# Side-chain changes in a minibinder against a 5'-nucleotidase domain protein

The target was a 5'-nucleotidase C-terminal domain-containing protein from Armatimonadota.

Target sequence: MKGLGIALGLWAAACLWSPQAAWSQQPAPRVSVTVTEELTTRNVRTEESNLASLIADAIRAVDKSEVALIAATSFADVTLPKGDIRADDVLRALVFRGDTVVVMRLTGAQIKRALEHALSLYPARSAAFLQVSGLTVTVDPTADRNARIQSVRVGKDPLDESRTYKVAMPSPLAGGALVYTKAWSRDDIERDTRKTIEEAVREYLASNPEISPKSGERIVFKR

Starting minibinder, 91 residues: MDSKRAIELIEIIIKKIKSKFSKDIAKKIKKLLKEYYKLIFKKDKEALDKLEDELDDKQLEVLFKLQFLVAVGNDEEKMEKAAEQIFKELQ

Modelled complex:
């Protein structure tokens, strides 16, 4: 008798929605970004993509790295019109949202070797083509394989091949996926942040409500 | 990943591609992946460069994509998703 009445009382109280339950019915605030140009991964396997650049910026921001690298195989073919877009729209461009952001310690020589590898199939489309943040790369597309990188800047400074840089990237790439084992090894990993690229993108867009994406500024093909 | 695990993952991936490629092509791919990982574990950078230089663009594309499957192979869901995409691309 007491056990049944107590259970009914608790069940009835639990069935009453609370102000908290009413709040849970409202969708979470959407991260909305105003974008001044079309965002696209259309040619992500052969040239700079402004949508991939945005995602690379998000990756670089996680641990305040100097550089971020992300391979073309991470991207689906997505085009977003200019105007107001949501974080969920950006994330449709990511195939492997659950990859974590890994921080590397790489020399400039290792970075240059990776950039040459990224171009090894050029002008063919490559799963290994790199999208970048924190770098400006000038490419001679007519040069032979392994001689295509003309210059690299980190921020405003020329790449110093002997200096060690803090470089963020997705966890499989840090492990040498897409044959990046020729540029680095797991011994070059400083830390796995355990933050997913999805989380990085959501946080970046929440902190950057207006985006003016450009293309052709980070990876410049010499004429 | 140690050399035993790499060989296990290579065998898994070769079984997956046998339905998409001829037996002779699957054998060549298996040999290429095994040689690649042998050189990686030896840390023989010069031999890796020579292996890469001997490959044409199609063979390099195959190496990059199938090595990616090995690299993510300890995550079965990711490997299956990547394999579906990559096998479409290699058609």
């Amino acid at each position: 008798m007491k056990g049944l009445g107590i259970a009914l009382g608790l069940w009835a109280a639990a069935c009453l929605w609370s102000p908290q339950a009413a709040w849970s019915q409202q969708p979470a605030p959407r991260v909305s970004v105003t974008v001044t140009e079309e965002l696209t991964t259309r040619n992500v396997r052969t040239e700079e993509s402004n949508l991939a650049s945005l995602i690379a910026d998000a990756i670089r921001a996680v641990d305040k790295s100097e550089v971020a690298l992300i391979a073309a195989t991470s991207f689906a073919d997505v085009t977003l019109p200019k105007g107001d877009i949501r974080a969920d729209d950006v994330l449709r461009a990511l195939v492997f949202r659950g990859d974590t952001v890994v921080v590397m310690r790489l020399t400039g020589a290792q970075i240059k070797r990776a950039l040459e590898h990224a171009l090894s199939l050029y002008p063919a489309r490559s799963a290994a083509f790199l999208q970048v943040s924190g770098l400006t790369v000038t490419v001679d597309p007519t040069a032979d394989r392994n001689a295509r990188i003309q210059s690299v800047r980190v921020g405003k400074d020329p790449l110093d091949e002997s200096r060690t840089y803090k470089v963020a990237m997705p966890s499989p790439l840090a492990g040498g996926a897409l044959v990046y084992t020729k540029a680095w090894s797991r011994d070059d990993i400083e830390r796995d942040t355990r933050k997913t690229i999805e989380e990085a993108v959501r946080e970046y867009l929440a902190s950057n409500p207006e985006i003016s994406p450009k293309s052709g500024e980070r990876i410049v093909f010499k004429r | 990943m140690d050399s035993k695990r790499a060989i296990e993952l290579i065998e898994i991936i070769i079984k997956k591609i046998k339905s998409k490629f001829s037996k002779d092509i699957a054998k060549k791919i298996k040999k290429l992946l095994k040689e690649y990982y042998k050189l990686i574990f030896k840390k023989d950078k010069e031999a890796l460069d020579k292996l890469e230089d001997e490959l044409d663009d199609k063979q390099l594309e195959v190496l990059f994509k199938l090595q990616f499957l090995v690299a993510v192979g300890n995550d079965e869901e990711k490997m299956e998703k990547a394999a579906e995409q990559i096998f479409k691309e290699l058609q």

Every structure and binding outcome described here was computed rather than measured.

Design 1. All told, the F64→Y variant was predicted to bind more weakly than the starting design, which remained the running best. Both rings packed against target H117, L121, A128 and V179, and tyrosine added a hydrogen bond to target S120. That bond may not have repaid the cost of burying a hydroxyl group.

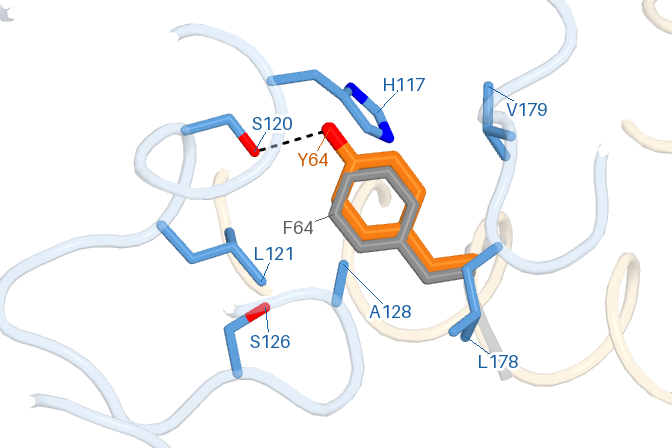
F64→Y, with the old side chain in gray, the new in orange, and target residues including H117, S120 and L121 in blue. Dashes in these pictures mark polar contacts in a single prediction; the discussion ignores those that don't recur across predictions.

Design 2. In models of the complex, Q85→S bound far less favorably than the running best. Glutamine had only grazed target R45, T73 and V95, and the shorter serine made no lasting contact. Reach may have mattered, although such light contacts hardly explained so large a loss.

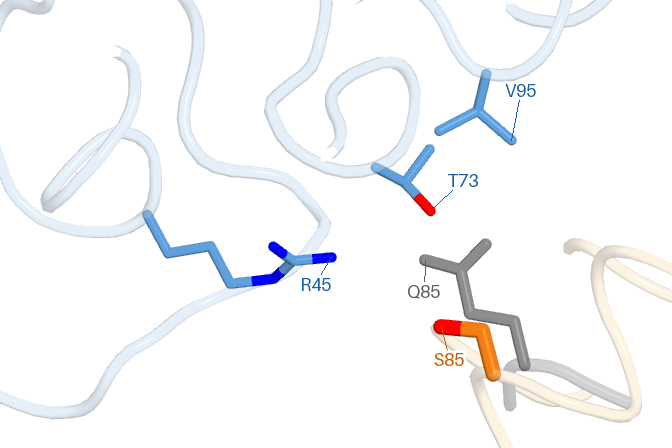
Q85→S beside target R45, T73 and V95.

Design 3. For K81→Y, the prediction was far worse binding. Tyrosine still lay against target V95 and F96 but lacked lysine's hydrogen bond to the V95 backbone, and binder A82 lost contact with F96. A rigid ring possibly fitted this spot less well than a flexible chain.

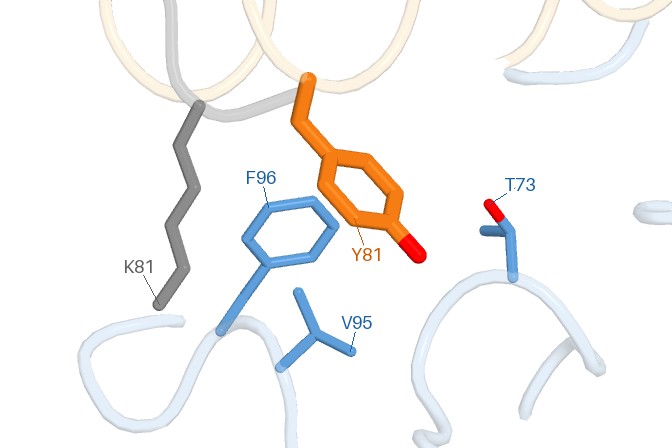
K81→Y beside target T73, V95 and F96.

Design 4. As a variant of the running best, E52→Y + F64→W was a much weaker binder in the predictions. Y52 touched target V179 and K182 but gave up glutamate's salt bridge to K182, while W64 kept phenylalanine's partners and added target L178. The lost charge pair, the larger ring or both could have been responsible.

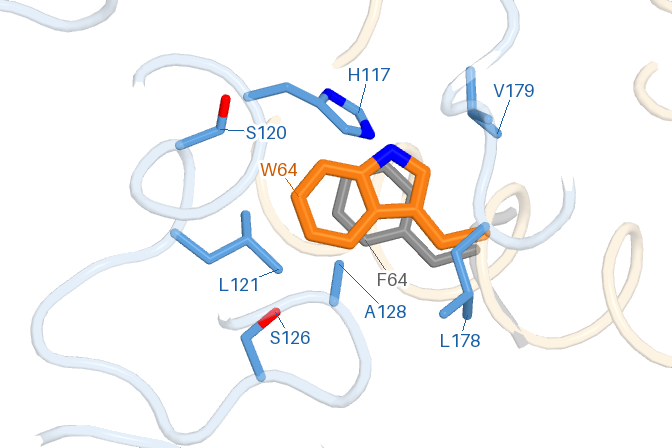
F64→W among target residues including H117, L121, L178 and V179.

Design 5. V72→M was expected to weaken the complex greatly. Methionine rested on target P172 as valine had, but binder L63 lost its packing against target V179. The longer side chain may have disturbed the seating of helix 4, which carried both binder residues.

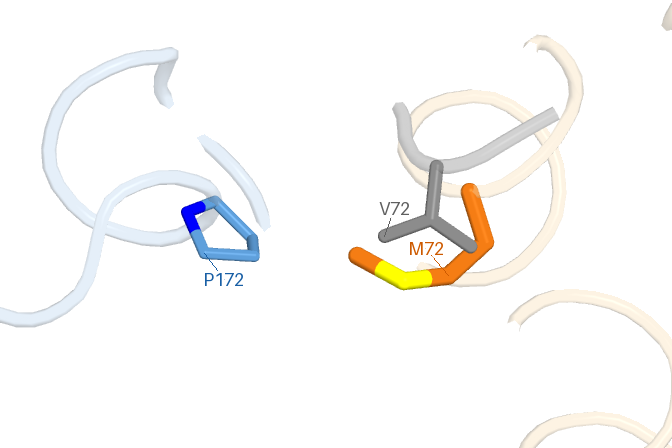
V72→M beside target P172.

Design 6. Overall, the E89→Q variant was predicted to bind much more weakly. Glutamate had formed a salt bridge with target R45, which glutamine only brushed, and binder K81 lost its hydrogen bond to the target V95 backbone. Since glutamate and glutamine are nearly the same size, the negative charge was probably what counted.

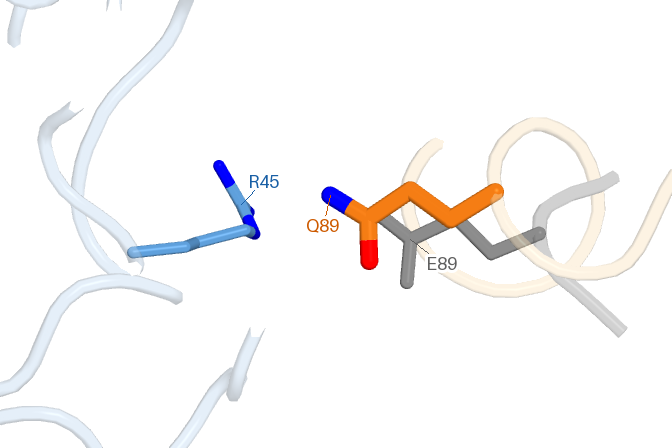
E89→Q beside target R45.

Design 7. In the modelled complex, K78→H + E89→D bound far less favorably than the running best. H78 stayed against target F96 but reduced the salt bridge with target D99 to a hydrogen bond, and D89, though still negative, scarcely reached target R45. The binder also shifted, and its K81 lost the bond to target V95. The broken salt bridges were a likely cause, but the changes were not tested separately.

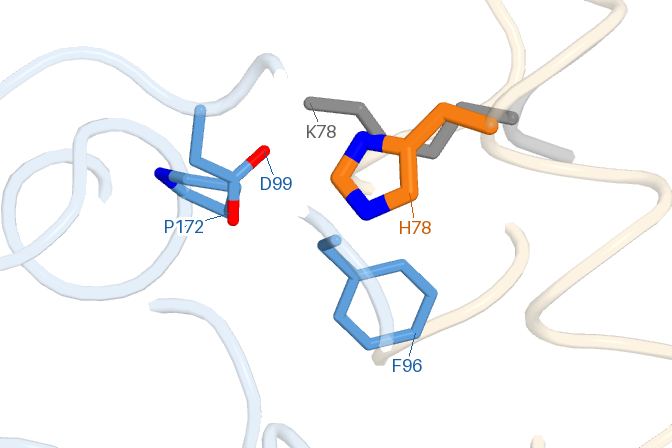
K78→H beside target F96, D99 and P172.

Design 8. For A82→F, the computed verdict was far worse. Alanine had sat against target F96, whereas phenylalanine merely skimmed target T73, and the salt bridge from binder E89 to target R45 disappeared. There was apparently too little room for a ring on this part of helix 5.

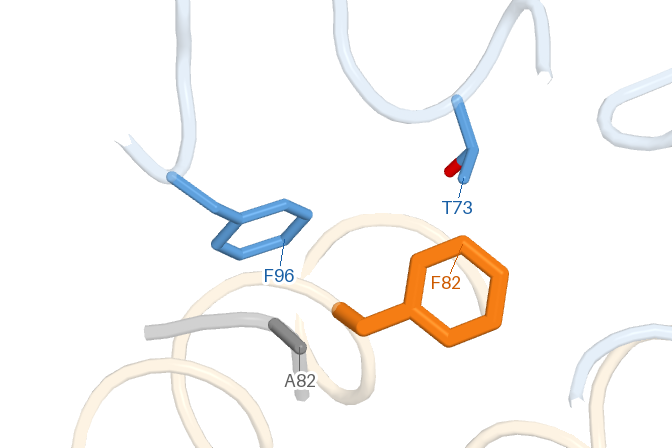
A82→F beside target T73 and F96.

Design 9. Relative to the running best, Y36→V was predicted to be a much weaker binder. Tyrosine had packed against target V179 and hydrogen-bonded to target T181, and with valine the binder could not be placed reliably. A short side chain without a hydroxyl presumably could do neither job.

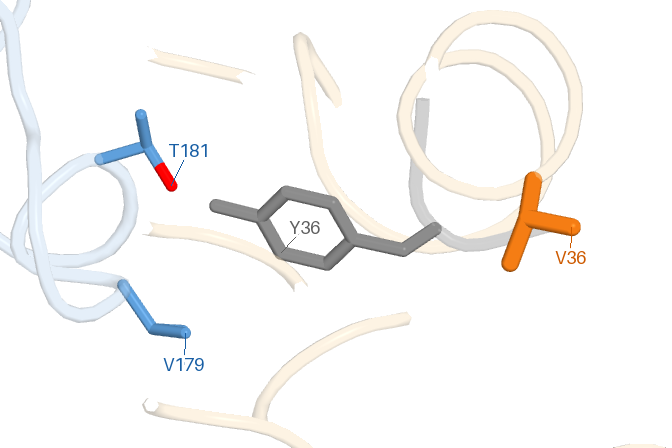
Y36→V laid onto the earlier design's pose, beside target V179 and T181.

Design 10. F68→G was expected to weaken the complex severely. The ring had nestled among target T73, F96, A177 and L178, and without it no dependable binding arrangement emerged. Glycine probably left this largely nonpolar patch unfilled, and may also have loosened the helix.

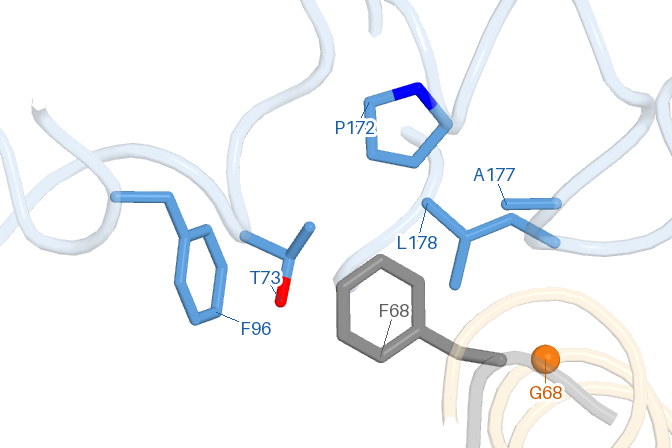
F68→G among target T73, F96, P172, A177 and L178.

Design 11. All told, the E52→M + A82→I variant was computed to bind more weakly. M52 exchanged the salt bridge with target K182 for packing against target V179 and a backbone hydrogen bond to target R145, while I82 kept contact with target F96. Binder L55 and L60 also engaged R145, but binder V72 left target P172. The gains seemingly did not cover the losses, though neither change could be blamed alone.

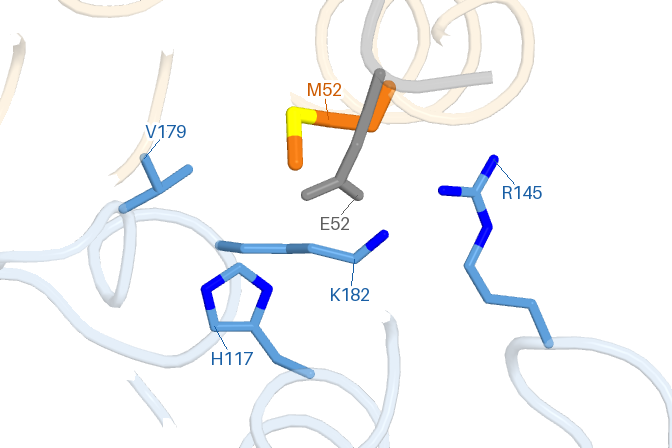
E52→M among target H117, R145, V179 and K182.

Design 12. In models of the complex, K65→L + K81→E bound more favorably than the running best, and both changes were carried forward. K65 had packed against target A127 with its charge near the positive target R45, whereas neutral leucine lightly touched target A127 and L178. E81 kept contact with target F96, lost lysine's packing and hydrogen bond with target V95, and lay near the negative target D99.

Elsewhere, binder D53 gained a salt bridge with target R145, and binder E61 met target L121 and hydrogen-bonded to the A127 backbone, while binder K78 and A82 parted from F96. Relief of repulsion and these new contacts may together have outweighed the costs, but the credit could not be divided between the changes.

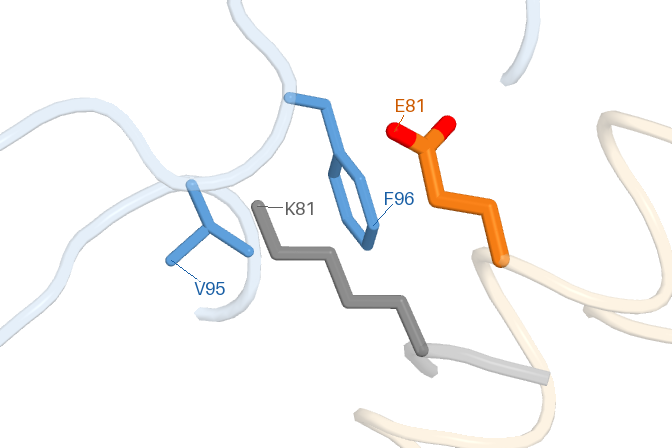
K81→E beside target V95 and F96.

Design 13. For I40→F, the prediction was better binding, and the change joined the running best. Both side chains lay against target T181. Binder Q85 gained a hydrogen bond to the target T73 backbone, while binder E52 stopped packing against target K182 but kept its salt bridge. The broader ring may have covered T181 better, although the local contacts did not explain the gain.

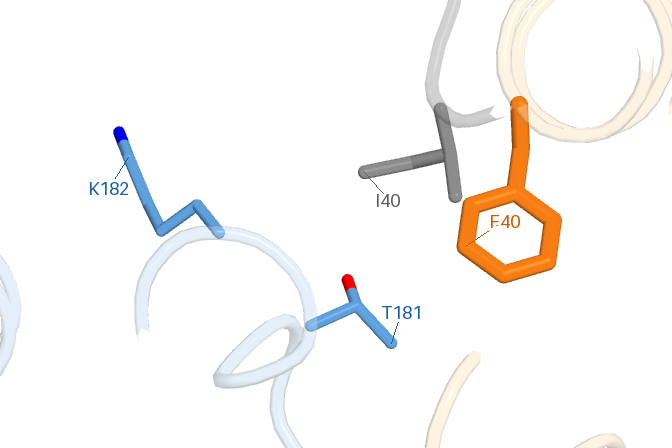
I40→F beside target T181 and K182.

Design 14. As a variant of the new running best, E61→D + D75→K was a weaker binder in the predictions. D61 kept glutamate's contacts and added packing against target S126 and A127, with a hydrogen bond to S126. Binder position 75, in a loop, had no lasting target contact before or after. Other contacts were rearranged, including the loss of the hydrogen bond from binder Y36 to target T181.

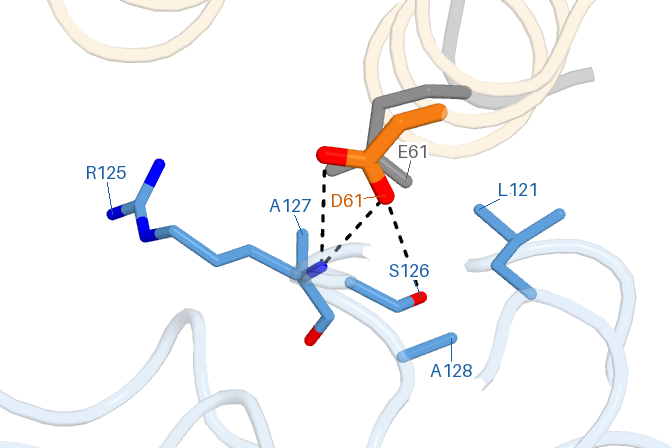
E61→D among target L121, R125, S126, A127 and A128.

Design 15. E61→D alone was expected to weaken the complex. It reproduced the contacts of design 14, suggesting that D75→K had mattered little. In both designs, binder D57 moved from target L121 to A124, and binder Q67 and K78 gained packing against target A177 and F96, respectively. However, binder Y36 lost its bond to target T181, and binder F68 left target P172. The shorter aspartate may have drawn the binder toward the S126 loop at the expense of these aromatic contacts.

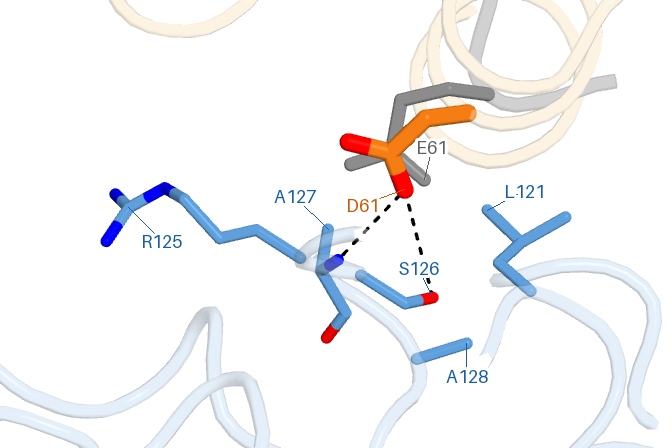
E61→D beside target residues including L121, S126 and A127.

Design 16. Overall, the F68→A variant was predicted to bind much more weakly. In the running best, the ring had contacted target T73, F96, P172, A177 and L178, and with alanine the binder's placement became uncertain. Because alanine favors helices, the missing ring was a likelier explanation than flexibility for both this result and design 10.

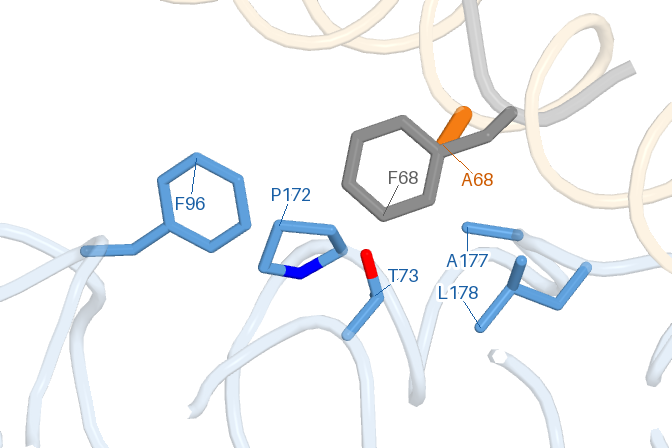
F68→A laid onto the earlier design's pose, among target T73, F96, P172, A177 and L178.

The best overall was design 13, carrying I40→F + K65→L + K81→E. It was predicted to bind far better than the starting design, and its interface was modelled with confidence.

Final sequence: MDSKRAIELIEIIIKKIKSKFSKDIAKKIKKLLKEYYKLFFKKDKEALDKLEDELDDKQLEVLFLLQFLVAVGNDEEKMEEAAEQIFKELQ

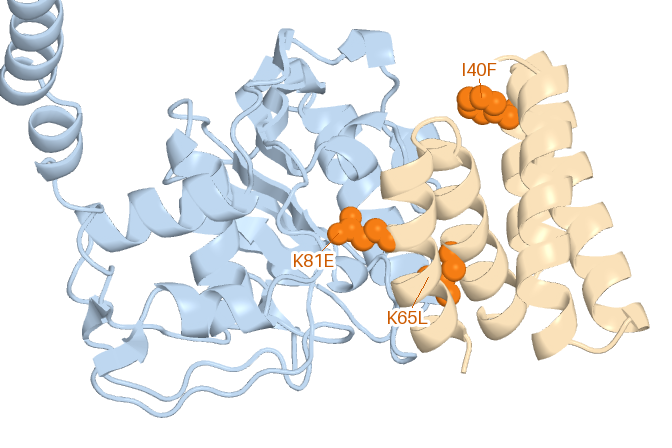
The final complex, with the target in pale blue, the binder in pale orange and the side chains that differ from the start as orange spheres.

The predictions favored a binder anchored by aromatic side chains: F68 on the target patch around F96 and L178, Y36 at target V179 and T181, and phenylalanine rather than tyrosine at position 64, between target L121 and V179. They also preferred phenylalanine to isoleucine at binder position 40. Around these anchors they favored polar side chains with enough reach, namely E89 for target R45, Q85 near target T73 and E61 at target A127. The best design retained salt bridges from E52 to target K182 and from K78 to target D99, though these positions were only changed alongside others. Likewise, L65 and E81 were favored only as a tested pair.

The changes to avoid, on these predictions, were stripping the rings from binder positions 36 and 68, neutralizing 89, shortening 61 or 85, lengthening 72 to methionine, and placing rings at 81 or 82. An added local contact was no assurance of better predicted binding, particularly when established contacts elsewhere were lost.